# Reading a minibinder interface on a bacterial SCP domain protein

The surface this binder covers combines a helix bearing arginine and lysine, a largely nonpolar patch of proline, phenylalanine and valine, and an arginine-rich N-terminal tail. It belongs to our target, a bacterial SCP orthologue domain-containing protein from Actinomycetes.

Target sequence: MARRRIDPADGTLALAAWRRDPTGVGRKTLATAVRFTLEELGERAPGNSVEVRVPPFGVTQCIPGPRHTRGTPPNVVETDPATWLALATAGTTWERAMADGAIDASGTRADLGAVLPLFSGA

The starting binder has 70 residues and three helices: GDPLLENLADDQHEWLEPDGAEEFFRGFTPREQRRWSREILEELEWIVEETGNRELERRYRAARRRWRRR

A model of the two together, with the target as the first chain:
């Protein structure tokens, strides 16, 4: 897991701006919010068993368990930025986003439902 | 400059530079790597245009050359 690169004050402000206007924030705000929330995931649920990808802004690993030291990790989750931020902030649930086809999950343990949302006090 | 955008770009450049790319793309299929590298380059181009940062521009052009044929 990489060390935190987003100042929490910047990340918190970006996430708040995204919550107020999810389709209208600029690319800087979106990128900052995605990076901050991925860093939070890795800090709250440290591990290498699941890789979470949000193109093009970031990738993190999380959740304890076996990891693949070569080749594709056994558990991969990929979403677009809006879906990821909605998951992180309780705007949708894991189950709803999966049912909507908004999550590309591969592997038997590619399920973040137990660790989301990251920020429920909005 | 814009320190936040420059910080974001620095990370994305690291992912496209030889040593960083080896680590970042570990486990990606070739198709995934081509898609991600294209999208990262597009974001970097936007940041270079937004900041006017000459060092980021040089890094972006070098990354574009390295990844153009992949």
């Amino acid at each position: 897991m990489a060390r935190r690169r987003i100042d929490p004050a910047d990340g918190t402000l970006a996430l708040a701006a995204w919550r107020r206007d999810p389709t209208g924030v600029g690319r800087k705000t979106l990128a900052t919010a995605v990076r901050f929330t991925l860093e939070e995931l890795g800090e709250r649920a440290p591990g290498n068993s699941v890789e979470v990808r949000v193109p093009p802004f970031g990738v993190t690993q999380c959740i304890p368990g076996p990891r693949h030291t070569r080749g594709t990790p056994p558990n991969v989750v990929e979403t677009d930025p809006a879906t990821w931020l909605a998951l992180a902030t309780a705007g949708t649930t894991w189950e709803r986003a999966m049912a909507d086809g908004a999550i590309d999950a591969s592997g038997t343990r590619a399920d973040l439902g137990a660790v989301l949302p990251l920020f429920s006090g909005a | 400059g814009d320190p936040l955008l420059e910080n974001l770009a620095d990370d994305q450049h690291e992912w496209l530079e030889p040593d960083g790319a080896e680590e970042f793309f570990r486990g990606f299929t070739p198709r995934e790597q081509r898609r991600w590298s294209r999208e990262i380059l597009e974001e970097l181009e936007w940041i270079v245009e937004e900041t006017g940062n000459r060092e980021l521009e040089r890094r972006y052009r070098a990354a574009r050359r390295r990844w153009r044929r992949r």

Nothing here is measured in a laboratory: every structure and every outcome is a computed prediction. Each candidate is compared with the parent sequence, meaning the best design so far, and its replacements carry forward only if it improves on that parent.

## Helix 1 and the loop before helix 3

The thing to know about candidate 1, N to D at position 7 with W to F at position 15, is that it greatly weakens the predicted interaction. In the parent, binder N7 hydrogen-bonds to target R5, and binder W15 lies against target R35, F57 and G58. A smaller ring may cover that patch poorly, but the candidate has no reliable bound structure to inspect.

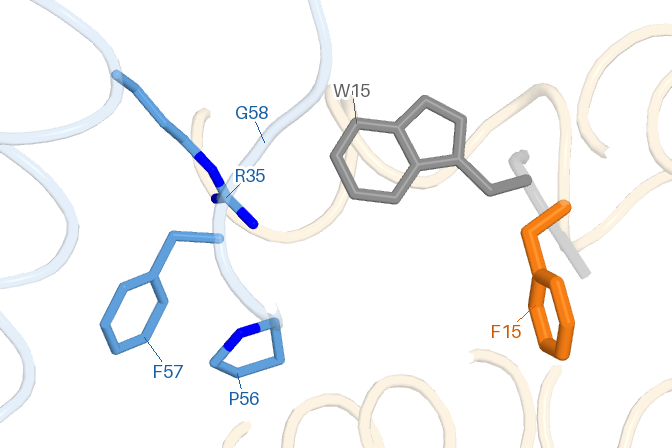
W to F at position 15 beside target R35, P56, F57 and G58, with the old side chain gray, the new one orange and target residues blue. In every panel, a dashed line is a polar contact in that particular model; a bond that most other predictions lack is treated as absent in the text.

Candidate 2 changes D to V at position 2 and F to S at position 28. Its predicted hold is far looser. Valine cannot keep the salt bridge from binder D2 to target K28, and serine lacks the ring that binder F28 rests on target R53. Either loss could matter, and the binder's placement becomes uncertain.

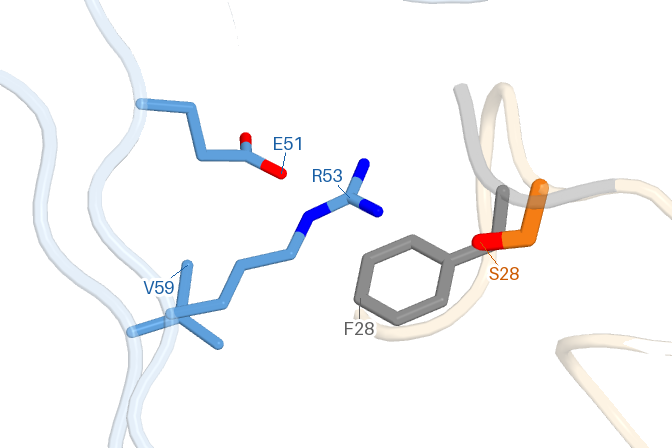
F to S at position 28, overlaid on the parent's pose, near target E51, R53 and V59.

If we introduce L to N at position 4 and W to N at position 15, as in candidate 3, we see much looser predicted binding. Binder L4 normally sits against target K28 and T32. Both replacements trade nonpolar surface for a small polar amide, which probably undermines helix 1, although no dependable complex emerges.

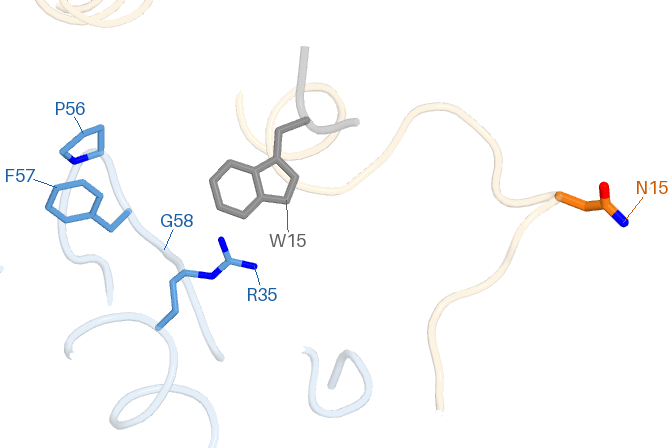
W to N at position 15, overlaid on the parent's pose, near target R35, P56, F57 and G58.

Note that with D to E at position 10 and W to F at position 15, candidate 4 is expected to bind far worse. Again the binder cannot be placed with confidence. Binder D10 only grazes target R5, so suspicion falls on the loss of binder W15, shared with candidates 1 and 3 but not isolated.

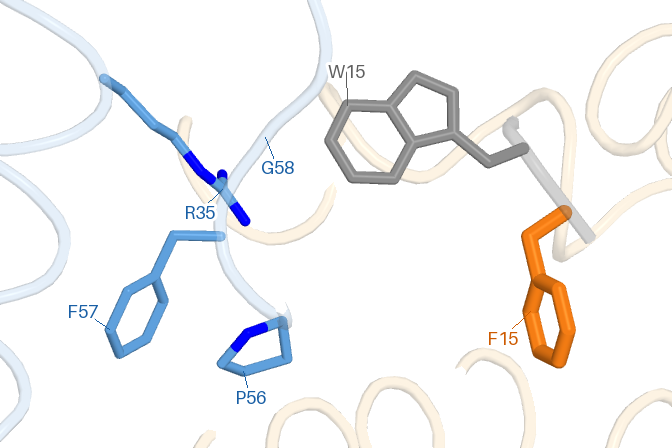
W to F at position 15, with target R35, P56, F57 and G58.

## Around the target's proline pair and N-terminal tail

Candidate 5, R to K at position 26 with I to L at position 40, weakens the predicted interaction. Neither residue at binder position 26 holds a lasting contact, while leucine at 40 meets target P56 more fully than isoleucine does. The contacts do not explain the decline.

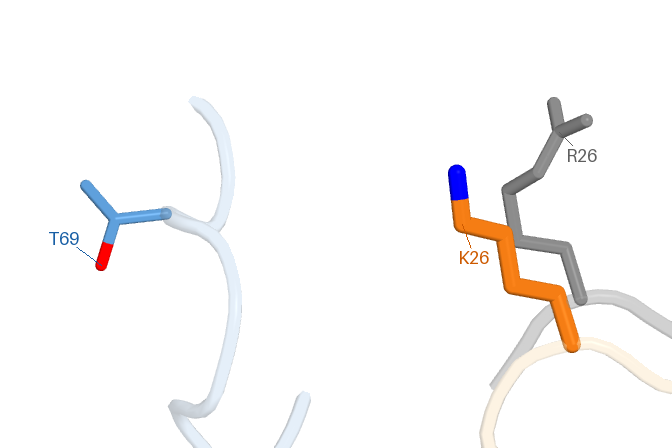
R to K at position 26, with target T69.

Candidate 6 changes Q to M at position 12. The modelled hold is tighter. Glutamine's hydrogen bond to the backbone of target P56 gives way to methionine packing against target F57, while binder L4 loses touch with target T32. A flexible nonpolar chain seems to suit this aromatic neighbor better than an amide, which must shed water to bond. This becomes the parent sequence.

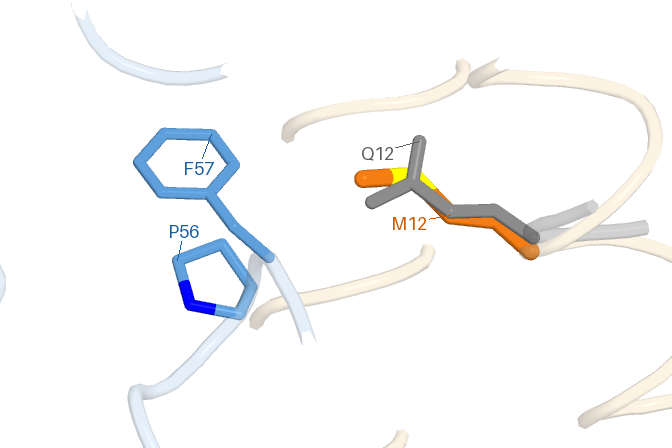
Q to M at position 12, beside target P56 and F57.

If we introduce D to A at position 10 and E to A at position 39, we see much tighter predicted binding for candidate 7. Both positions contact the target only lightly before and after, 10 at target R5 and 39 by target P56. Binder N7 gains a hydrogen bond to target R35, and binder D11 stops packing against that arginine. Removing a carboxylate beside the prolines may lower the cost of excluding water, but the two effects cannot be separated. Both alanines carry forward.

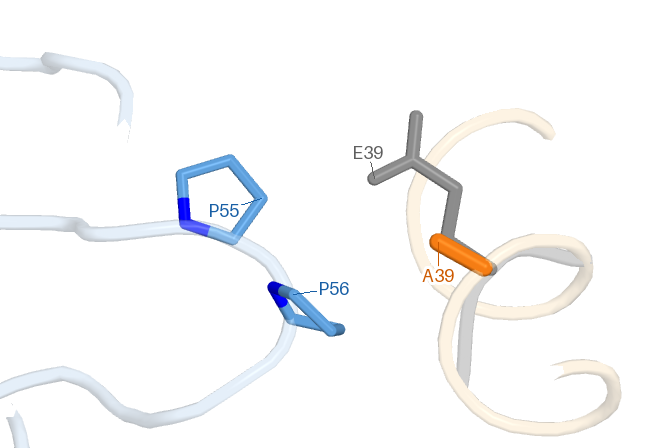
E to A at position 39, beside target P55 and P56.

With A to E at position 10 and M to H at position 12 in place, candidate 8 is expected to bind far worse. Binder position 10 still just brushes target R5. Binder M12 rests on target P56 in this parent, whereas histidine turns to hydrogen-bond with target R35, and binder N7 loses its own bond to that residue. Abandoning the nonpolar patch is a plausible cause.

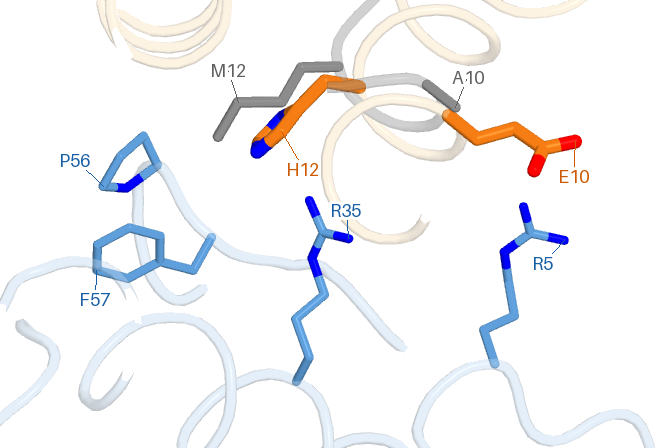
M to H at position 12 and A to E at position 10, with target R5, R35, P56 and F57.

The point about candidate 9, N to L at position 7 with F to S at position 28, is that it sharply weakens the computed interaction. Leucine leans on target R5 but cannot make asparagine's hydrogen bonds. Serine scarcely reaches target R53, binder E32 loses its salt bridge to that arginine, and binder W36 leaves target V54 and P56. The ring of binder F28 may support this whole cluster, though either replacement could contribute.

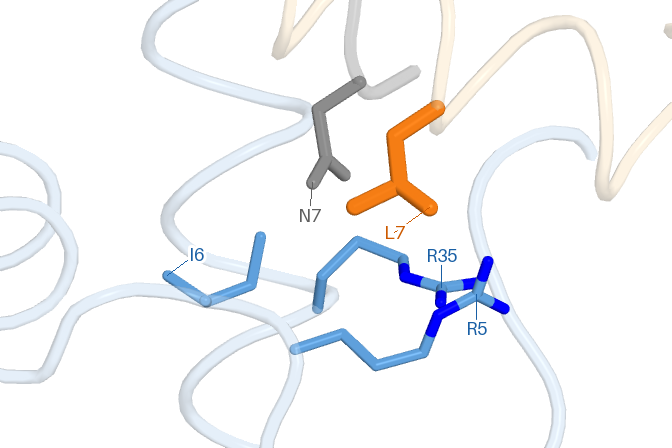
N to L at position 7, near target R5, I6 and R35.

## Helix 3 and its neighbors

Candidate 10 changes A to E at position 10 and E to F at position 43. The predicted hold is tighter. Binder position 43 gives up a salt bridge to target R27 and contact with target P56, and its new ring lies against target R27, A31 and F57. Arginine's hydrocarbon stem can make a good partner for a ring. Meanwhile binder E10 settles against target R4, and helix 1 trades bonds to target R5 for contacts with target A2 and R4. Either site may supply the gain, and both replacements enter the parent sequence.

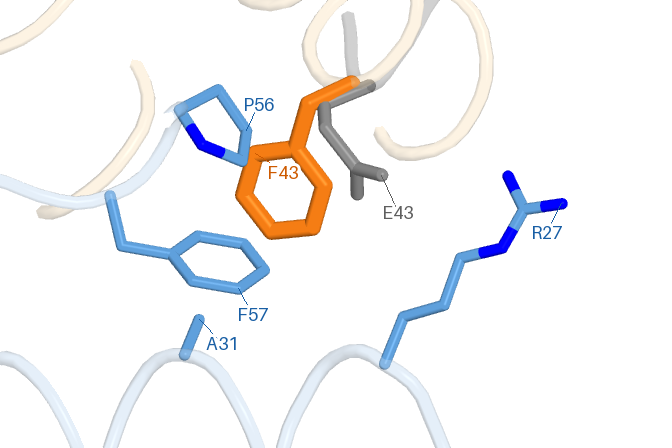
E to F at position 43, among target R27, A31, P56 and F57.

If we introduce A to W at position 39 alone, candidate 11 shows much looser predicted binding. Alanine fits against target P56 in this parent; tryptophan lies on target P55 instead, and helix 1 loses contacts with target A2 and R4. The large ring probably shifts how the binder sits.

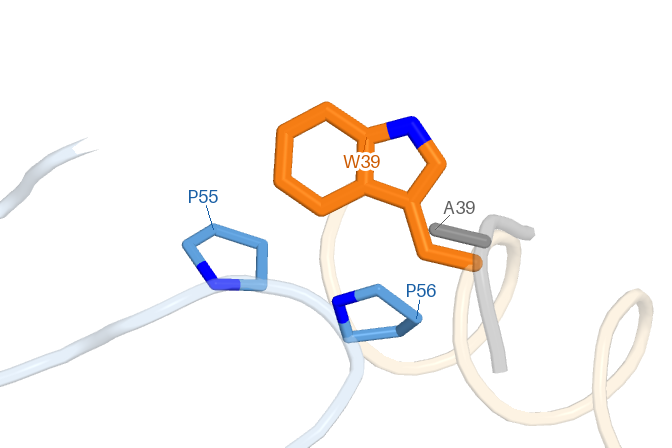
A to W at position 39, beside target P55 and P56.

With F to Y at position 24 and R to H at position 26, candidate 12 is expected to bind far worse. Binder position 24 moves from target V59 to target M1, position 26 stays peripheral, and binder D11 loses its hydrogen bonds to the backbone of target R3 and R4. The added hydroxyl may be unwelcome beside valine, but histidine could also contribute.

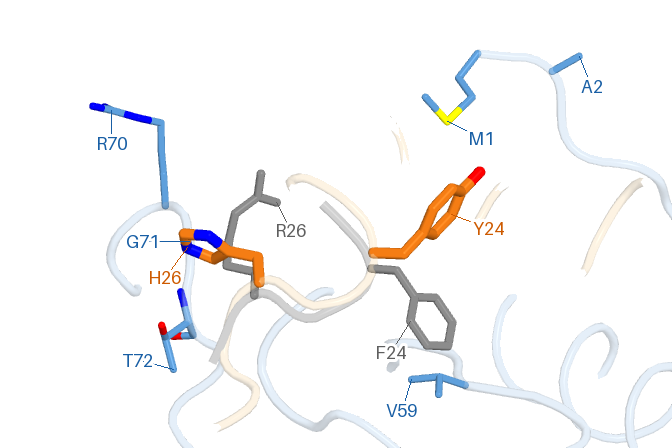
R to H at position 26 and F to Y at position 24, with target M1, V59, R70 and T72.

## Across the rim and center of the interface

What we learn from candidate 13, E to V at position 10, is that it leaves the predicted interaction about the same. Valine gives up glutamate's contact with target R4, while salt bridges form from binder D11 to target R5 and from binder E42 to target R27. The lost contact appears dispensable or compensated. The parent keeps E10.

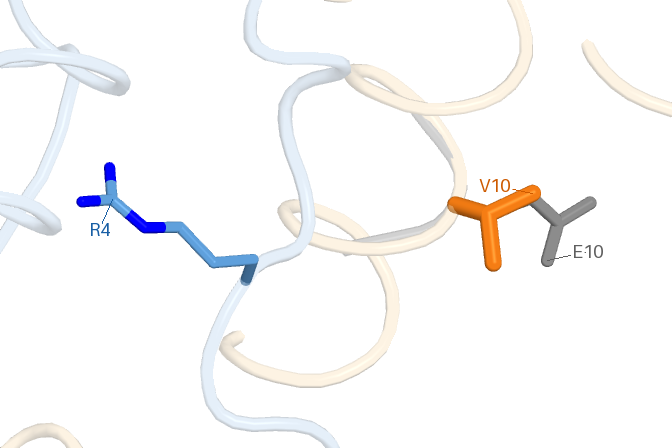
E to V at position 10, near target R4.

Candidate 14 changes L to N at position 4 and E to W at position 10. The computed hold is far looser. Leucine's packing across target D10, K28 and T32 gives way to a hydrogen bond with target D10, and tryptophan finds no stable partner. Since binder position 10 tolerates losing its contact in candidate 13, the missing leucine is the likelier cause, although tryptophan's bulk may matter.

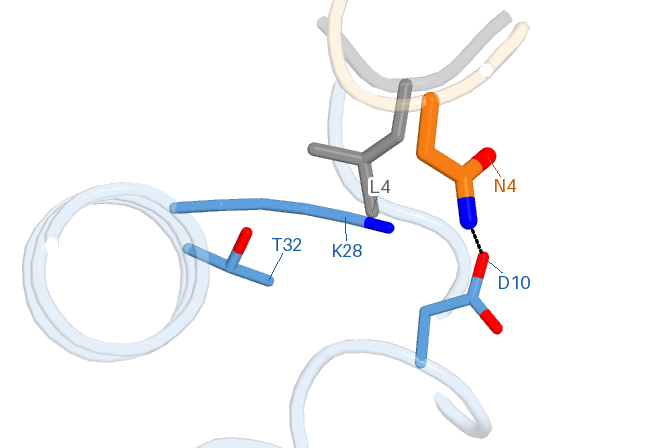
L to N at position 4, with target D10, K28 and T32.

If we introduce F to I at position 43, we see roughly steady predicted binding in candidate 15. Isoleucine keeps contact with target F57 and exchanges target R27 and A31 for P56. Nonpolar bulk therefore seems sufficient here, with or without a ring. The parent keeps F43.

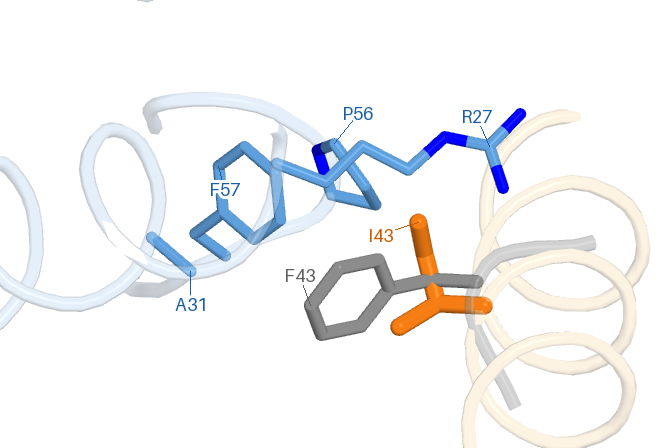
F to I at position 43, among target R27, A31, P56 and F57.

Note that with F to S at position 24, candidate 16 is expected to bind worse. Serine does not reach target V59, and binder D11 loses its bonds to the tail's backbone. Binder W15 picks up contact with that valine, apparently without making up the loss. Taken with the tyrosine result, this suggests a preference for a wholly nonpolar side chain.

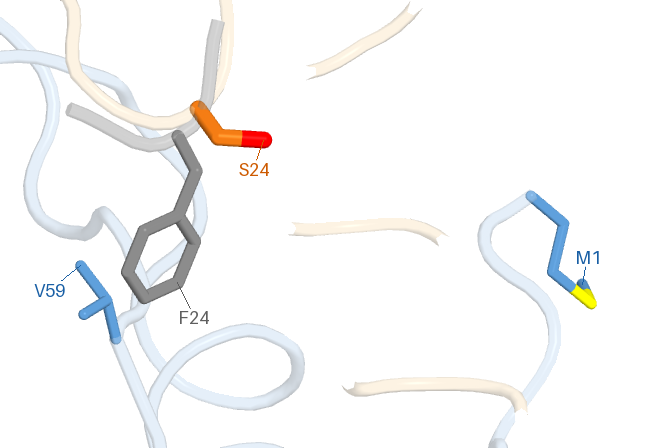
F to S at position 24, near target M1 and V59.

Candidate 17, F to K at position 28 with R to L at position 35, greatly weakens the predicted interaction. Lysine would put positive charge beside target R53, and leucine cannot keep the salt bridge from binder R35 to target E78. Both are reasonable explanations, but there is no trustworthy pose to check them against.

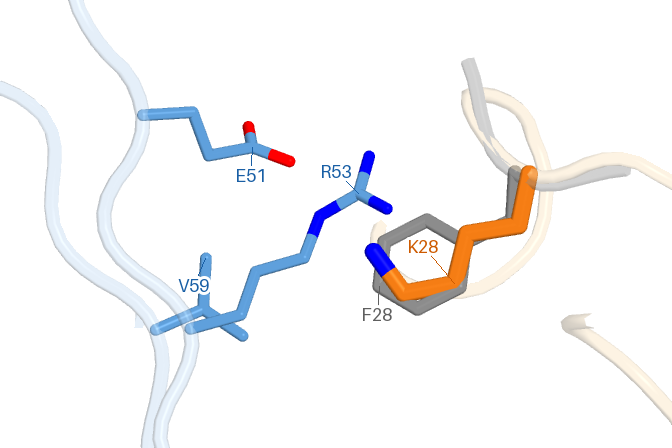
F to K at position 28, overlaid on the parent's pose, near target E51, R53 and V59.

Candidate 18 changes E to A at position 10 and A to W at position 39. The modelled hold is far looser. Tryptophan covers both target P55 and P56, yet binder positions 7 and 10 lose their contacts with target R4. Candidate 11 suggests that the tryptophan is enough to explain the drop: more contact at one spot can mean a poorer overall fit.

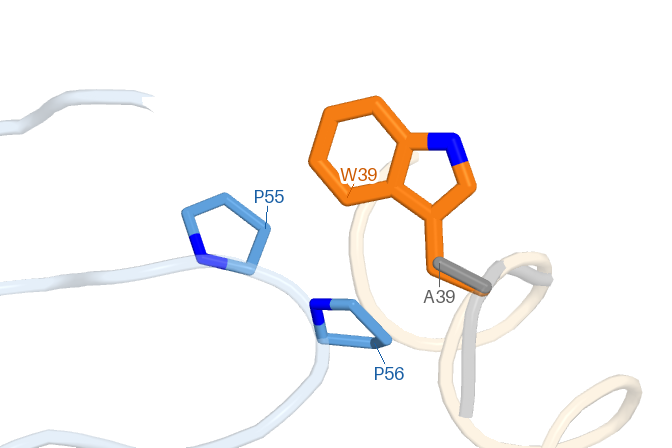
A to W at position 39, with target P55 and P56.

## The whole interface

The best design is candidate 10, predicted to bind far better than the start, with a confidently modelled interface. It carries D to E at position 10, Q to M at position 12, E to A at position 39 and E to F at position 43.

Final sequence: GDPLLENLAEDMHEWLEPDGAEEFFRGFTPREQRRWSRAILEFLEWIVEETGNRELERRYRAARRRWRRR

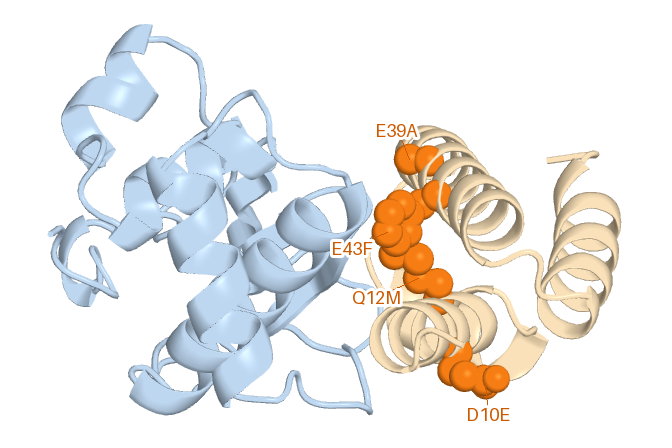
The final complex, with the target pale blue, the binder pale orange and side chains that differ from the start as orange spheres.

The predictions favor nonpolar side chains of suitable size around target P55 to V59: methionine at binder position 12, phenylalanine at 24, a small alanine at 39, and phenylalanine or isoleucine at 43. They also favor keeping binder L4, W15 and F28, though that evidence comes from paired replacements. Binder W36 spans the central patch and W46 covers target R27 and K28, but neither is tested.

Around this core, the modelled binder pairs acids with the target's bases: binder D2 with target K28, binder D11 and E14 with the tail's arginines, and binder E32 with target R53. Binder R35 likewise meets target E78. None of these binder residues is varied alone, while binder position 10 accepts glutamate or valine. The predictions argue against polar groups at binder positions 12 and 24, tryptophan's bulk at 39 and, more tentatively, charge beside the target's prolines or smaller side chains in place of the binder's anchors at 4, 15 and 28.